User: The target is from human Na(+)/H(+) exchange regulatory cofactor NHE-RF1: GMLPRLCCLEKGPNGYGFHLHGEKGKLGQYIRLVEPGSPAEKAGLLAGDRLVEVNGENVEKETHQQVVSRIRAALNAVRLLVVDPETSTTL

The starting binder is a nanobody: QVQLQESGGGLVQPGGSLRLSCAASGFTFSEALMSWVRQAPGEGREWVSFIPFLSGRPYYADSVKGRFTIARDNVKNTLYLLMDSLKSDDTAVYYCAKQEVVYSRSGEVYWGQGTQVTVSS

The two are predicted to dock like this:
Amino acid sequence: GMLPRLCCLEKGPNGYGFHLHGEKGKLGQYIRLVEPGSPAEKAGLLAGDRLVEVNGENVEKETHQQVVSRIRAALNAVRLLVVDPETSTTL
Amino acid sequence: QVQLQESGGGLVQPGGSLRLSCAASGFTFSEALMSWVRQAPGEGREWVSFIPFLSGRPYYADSVKGRFTIARDNVKNTLYLLMDSLKSDDTAVYYCAKQEVVYSRSGEVYWGQGTQVTVSS
Repeated sequence: GMLPRLCCLEKGPNGYGFHLHGEKGKLGQYIRLVEPGSPAEKAGLLAGDRLVEVNGENVEKETHQQVVSRIRAALNAVRLLVVDPETSTTL
Repeated sequence: QVQLQESGGGLVQPGGSLRLSCAASGFTFSEALMSWVRQAPGEGREWVSFIPFLSGRPYYADSVKGRFTIARDNVKNTLYLLMDSLKSDDTAVYYCAKQEVVYSRSGEVYWGQGTQVTVSS
């Protein structure tokens, strides 16, 4: 099972503070790293989270560049719908 | 005060159908991430389905995909789960859940009291 979370990030002086990872040969993006003290950490984003939607648009079938472009198009804030694909059992 | 009240559970034979409802109050329902989660006897809670407010796009666990339908009614502030082709493995207490949307890590999940679904011949 997936634990859904809506993480609302406001852009800081050094950006949002997360790094995306795309797995070769597969669609979809994961959060690889969340910088301590960042807007991403404060919004509850976690390393390993799978990105499902950016600002209400499904990105599960998009490339890394497409997802990055959507995030960068948001001027000062972004809303990320994420799930933990490794947590299939309990909340 | 967030209030979530599930209803519509009951005893049903395999292959049967049930419609669960979750009446919500105390928050802006149209701006909430709403989920159904179930807990079978002796087991942890298992995510079933969720429906984000921005997209309105439903998402399902593989175990229920094709059999269950989640819906939200923002006029009636009600979340639904239509369950078709029920199996004994679907026996559980079903909970409505609401995630607080916040700009901080303190986002909470609010739970209803649950409604029992029992699938038995």

Where do they meet?

Advisor: Largely on the target's strands and adjoining loops. With each chain numbered sequentially, binder Leu33, Phe50 and Pro52 cover a patch formed by target Pro4, Leu81 and Val83, while binder Ser55 and Tyr59, in CDR2, hydrogen-bond to target Glu53. All structures and changes in binding here are computed, not measured.

User: Taking the best design so far as the baseline, assess whether Y59W+Q99L damages binding.

Advisor: It does; predicted binding suffers. Binder Tyr59 hydrogen-bonds to target Glu53 and Asn58, and binder Gln99 lies against target Arg5. Tryptophan probably cannot reproduce those bonds, but the design has no reliable pose, and either replacement could be responsible.

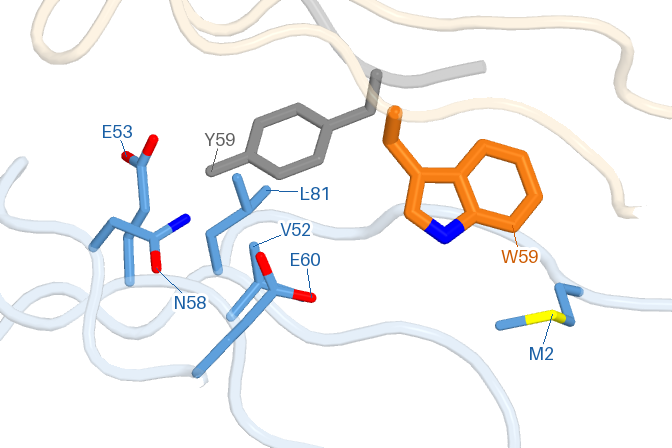
Y59W near target Val52, Glu53 and Asn58, with the old side chain gray, the new one orange and target residues blue. Only one of the repeated predictions is pictured each time, with dashes for its possible hydrogen bonds; the text goes by what most predictions agree on, which may be fewer bonds.

User: Would the nanobody bind better or worse after L33F+S35D+F50I+Y59F?

Advisor: Worse, the prediction suggests. Binder Leu33 and Phe50 both rest on target Pro4. This design reshapes that hydrophobic pair, adds a charge nearby and removes Tyr59's hydroxyl, leaving the new contacts uncertain.

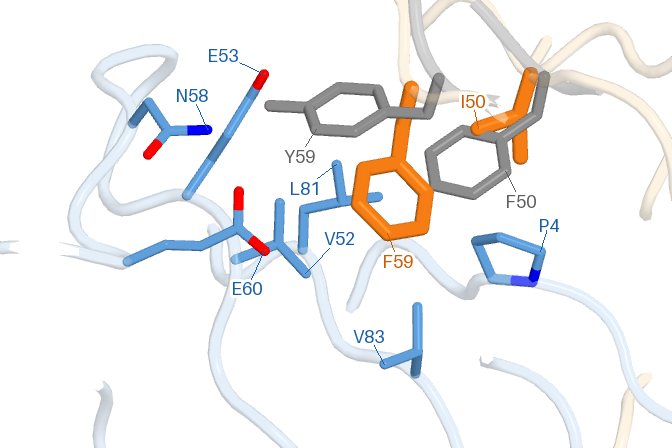
Y59F and F50I, with target Pro4, Glu53, Asn58 and Val83.

User: Determine whether binding rises after S55H+Q99Y.

Advisor: No, it is predicted to fall. Binder Ser55 bonds to target Glu53 while tucked against target Gly56. A ring may be too bulky there, or at binder position 99 beside target Arg5, though no dependable structure settles it.

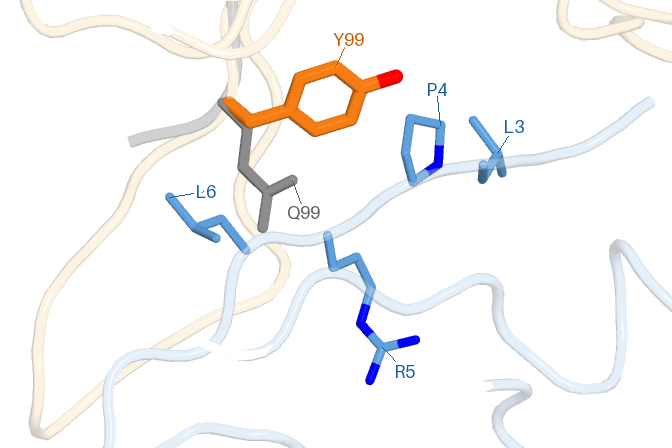
Q99Y beside target Leu3, Pro4, Arg5 and Leu6.

User: Could R105W cost the binder some of its grip?

Advisor: Yes, the modelled grip loosens. Binder Arg105, in CDR3, only grazes target Gly44 and Leu46, and the tryptophan cannot be placed reliably. A flexible, charged side chain may suit this edge better.

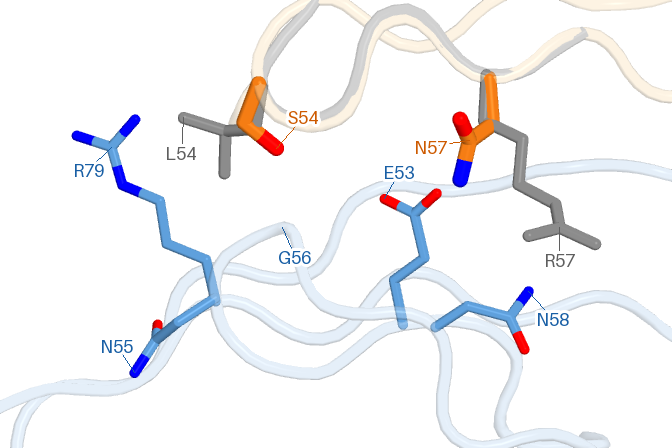
R105W near target Lys42, Gly44 and Leu46.

User: Does Y103D damage binding?

Advisor: It does; computed binding weakens. Binder Tyr103 merely brushes target Cys8 and Lys42, and the aspartate's placement is unclear, so the contacts do not explain the loss.

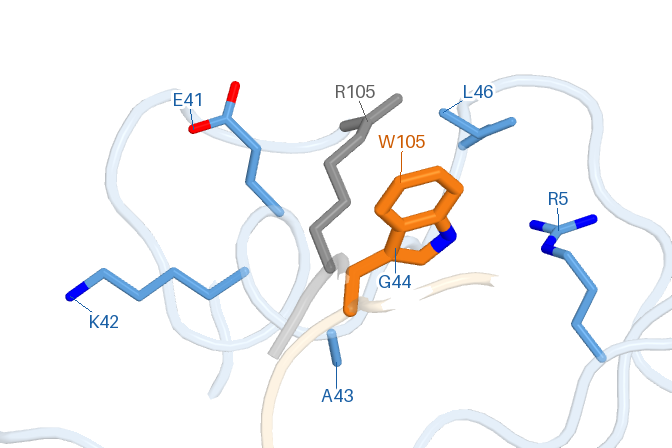
Y103D with target Cys8, Glu10 and Arg79.

User: Is binding better or worse after S104G?

Advisor: Better, by prediction, making this the baseline. Binder Ser104 skims target Lys42 and Ala43; glycine also skims target Gly44, and binder Trp111 gains contact with target Leu3. Glycine's backbone freedom may help CDR3 settle.

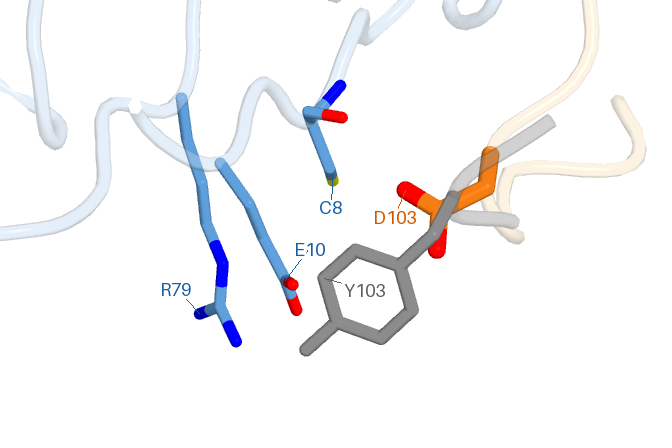
Y103D with target Cys8, Glu10 and Arg79.



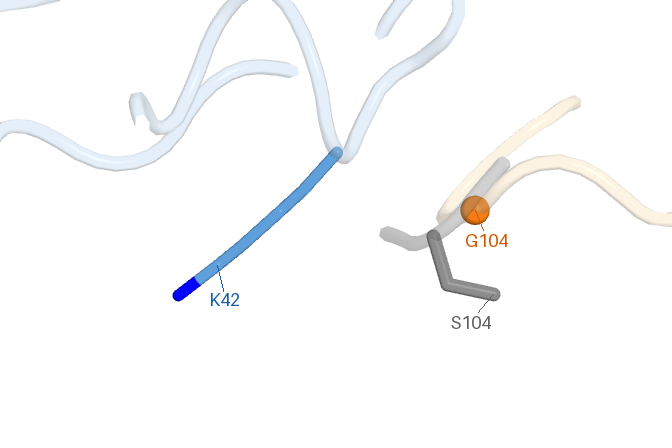
S104G beside target Lys42.

User: Does binding rise after Y59I?

Advisor: No, predicted binding falls sharply, with no trustworthy pose. Isoleucine lacks both the ring that lies on target Val52 and a hydroxyl for target Glu53 and Asn58, so hydrophobicity alone seems insufficient.

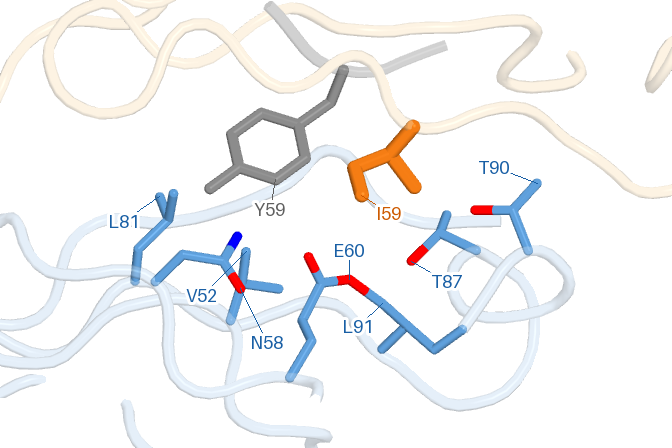
Y59I near target Val52, Asn58 and Glu60.

User: Could the subtler Y59F loosen the grip?

Advisor: Yes, the computed grip loosens greatly. Phenylalanine keeps the ring and loses only the hydroxyl. Although its placement is unresolved, this points to the hydrogen bonds with target Glu53 and Asn58 as tyrosine's key contribution.

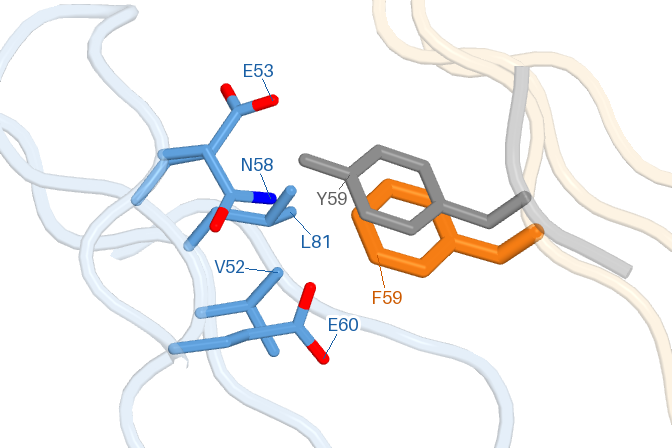
Y59F with target Val52, Glu53 and Asn58.

User: Assess whether S55E+G104R harms binding.

Advisor: It does; modelled binding suffers badly, and no clear pose emerges. Glutamate puts a negative charge where serine bonds to target Glu53, inviting repulsion, while arginine removes glycine's flexibility near the positive target Lys42. Either could hurt.

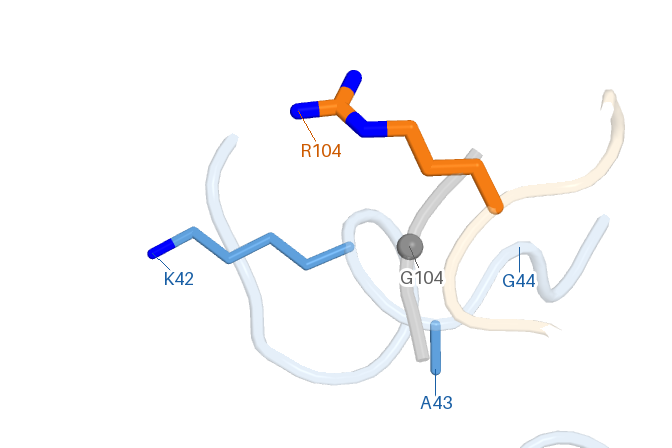
G104R, overlaid on the baseline's pose, near target Lys42, Ala43 and Gly44.

User: Would it bind better or worse after L54Y+Y103R?

Advisor: Better, as computed, and both replacements carry forward. Binder Tyr54 keeps leucine's contacts with target Leu6 and Arg79, reaches target Gly56 and hydrogen-bonds to target Glu53. Binder Arg103 touches target Cys8 more lightly than tyrosine does. Packing also rearranges elsewhere, with binder Phe50 trading target Val83 for Leu81, so the new bond cannot take sole credit.

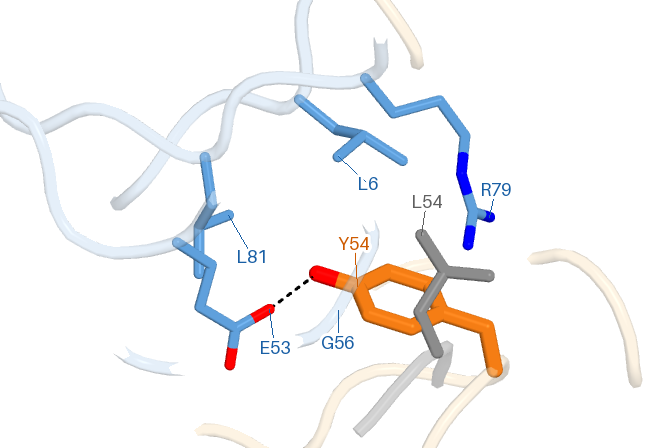
L54Y among target Leu6, Glu53, Gly56 and Arg79.

User: Determine whether F53I+Q99E+V101I+V109P raises binding.

Advisor: No, a steep fall is predicted. Binder Gln99 and Val109 both lean on target Leu3 in the baseline. A new charge or proline's constrained backbone might disturb that packing, but the design's structure is too uncertain to tell.

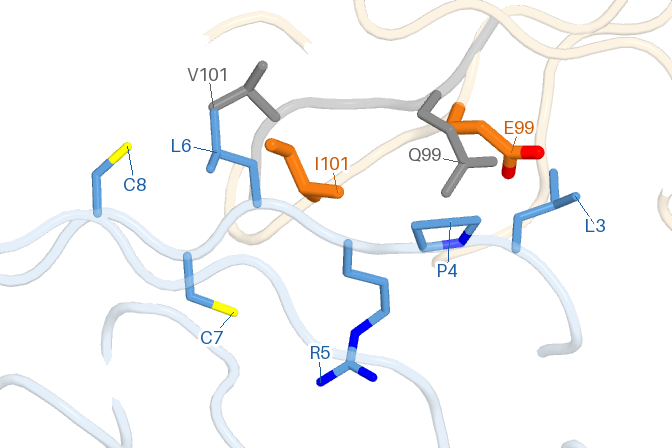
Q99E and V101I, overlaid on the baseline's pose, with target Leu3, Arg5 and Leu6.

User: Could S106N cost some grip?

Advisor: No, the predicted grip tightens, and this becomes the baseline. Binder Ser106 grazes target Arg5, asparagine has no lasting partner, and binder Trp47 loses contact with target Leu3. The contacts leave this gain unexplained.

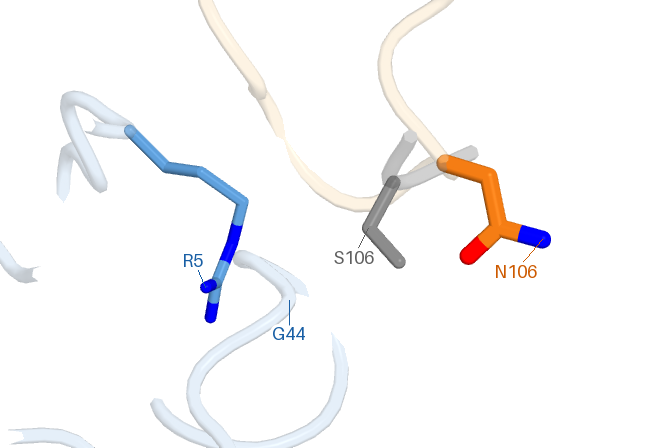
S106N near target Arg5 and Gly44.

User: Does F53W+Q99R damage binding?

Advisor: It does; expected binding drops. Binder Trp53 sits more fully on target Leu6 than phenylalanine does, but binder position 99 switches from target Leu3 to Arg5, and binder Trp47 leaves target Pro4. Bringing two arginines together may outweigh the added packing.

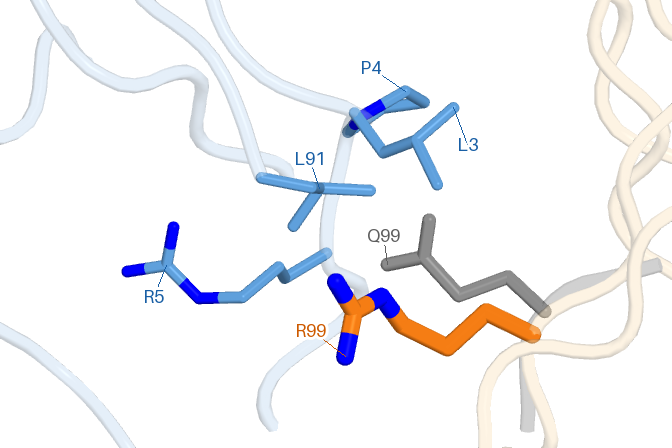
Q99R with target Leu3, Pro4 and Arg5.

User: Is binding better or worse after Y54L+Q99G+G104S+N106R?

Advisor: Better, in the prediction, so all four enter the baseline. The pose shifts: binder Gly99 gives up glutamine's contact with target Leu3, while binder Leu33 settles onto target Pro4, Arg5 and Leu81. Removing a side chain may make room, though no design isolates that effect.

Binder Leu54 loses tyrosine's bond to target Glu53 but meets target Arg79, and binder Ser104 still brushes target Lys42. Binder Arg106 comes close to target Arg5, an apparently tolerated pairing of like charges.

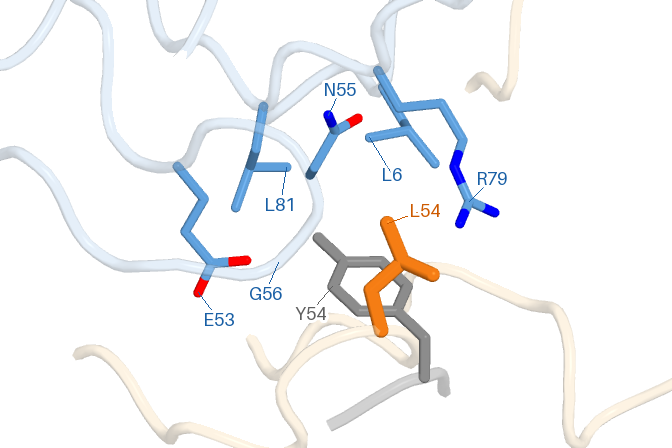
Y54L among target Leu6, Glu53, Gly56 and Arg79.

User: Does binding rise after E31D+L54S+S55T+G99Q?

Advisor: No, computed binding falls heavily, without a credible pose. Serine probably cannot match binder Leu54's packing against target Leu6, Gly56 and Arg79. Threonine may crowd the bond to target Glu53, and glutamine restores bulk at 99. Binder Glu31 has no steady contact to lose.

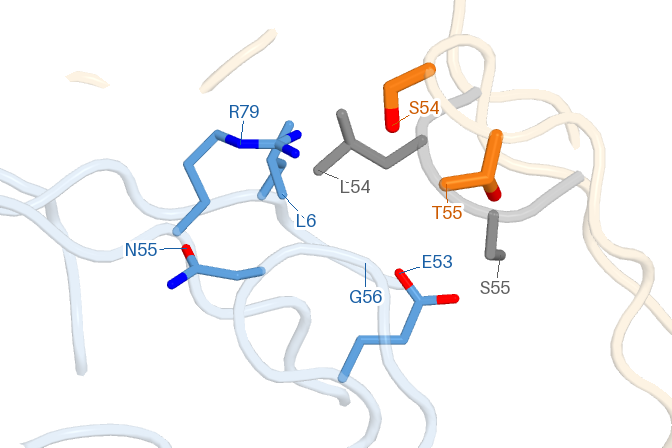
L54S and S55T with target Leu6, Glu53, Gly56 and Arg79.

User: Could F53L+R105K weaken the grip?

Advisor: Yes, the modelled grip is far weaker. Binder Leu53 scarcely reaches target Leu6, where phenylalanine packs, and binder Lys105 loses arginine's backbone hydrogen bond to target Lys42. New contacts from binder Trp47 to target Thr87 and Leu91 apparently do not compensate.

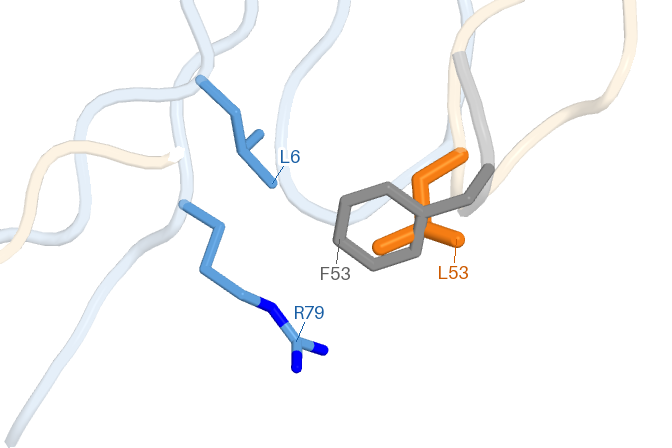
F53L beside target Leu6 and Arg79.

User: Assess whether L33I+R57S+V102I+R103M damages binding.

Advisor: It does; predicted binding declines. Binder Ile102 keeps the backbone bonds to target Leu6 and Cys8, and binder Met103 still contacts that cysteine. The cost may lie elsewhere: binder Ile33 trades target Leu81 for Leu6, binder Ser57 loses target Asn58, and binder Arg105's bond to target Lys42 disappears.

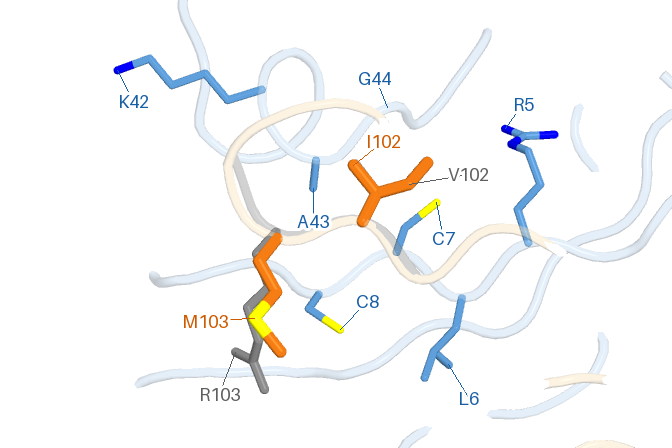
V102I and R103M with target Leu6, Cys8 and Ala43.

User: Would the nanobody bind better or worse after L54F?

Advisor: Much worse, by prediction. Phenylalanine meets target Leu6, Gly56 and Arg79 just as leucine does, so the contacts offer no explanation. Tyrosine appears here in an improved design, so size alone is unlikely to be the reason; perhaps a ring needs the compensating bond to target Glu53.

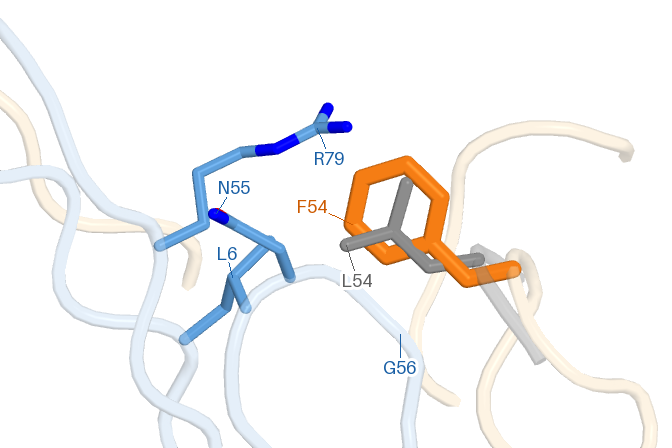
L54F among target Leu6, Gly56 and Arg79.

User: Which design is best overall?

Advisor: The current baseline, which differs from the start by Q99G+Y103R+S106R and is predicted to bind far better: QVQLQESGGGLVQPGGSLRLSCAASGFTFSEALMSWVRQAPGEGREWVSFIPFLSGRPYYADSVKGRFTIARDNVKNTLYLLMDSLKSDDTAVYYCAKGEVVRSRRGEVYWGQGTQVTVSS

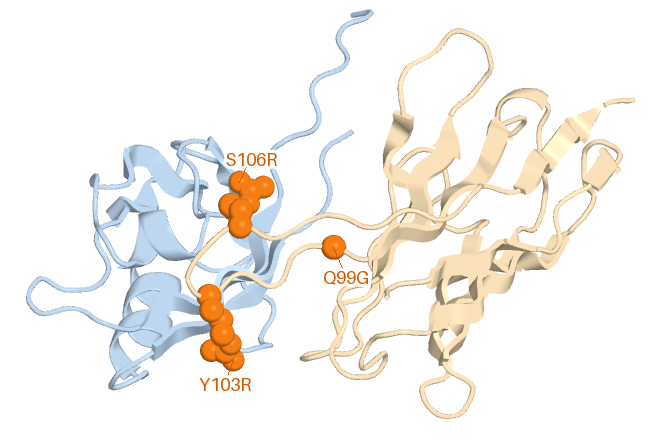
The final complex, with the target pale blue, the binder pale orange and side chains that differ from the start as orange spheres.

User: What does this target want from a binder?

Advisor: The predictions most clearly favor binder Tyr59, with its hydroxyl for target Glu53 and Asn58. Nearby they favor leucine, or possibly tyrosine, at 54. Combined replacements suggest keeping small, polar Ser55, long Arg57, aromatic Phe53 against target Leu6, and hydrophobic Leu33 and Phe50 over target Pro4.

In CDR3, binder Glu100 and Val102 make backbone bonds to the target strand bearing Leu6 and Cys8, and binder Arg105 makes one to target Lys42. Glycine at 99 and arginines at 103 and 106 accompany this arrangement, though none is tested alone.

The predictions disfavor losing the hydroxyl at binder position 59, phenylalanine at 54, aspartate at 103, tryptophan at 105 and, less certainly, larger side chains at 55.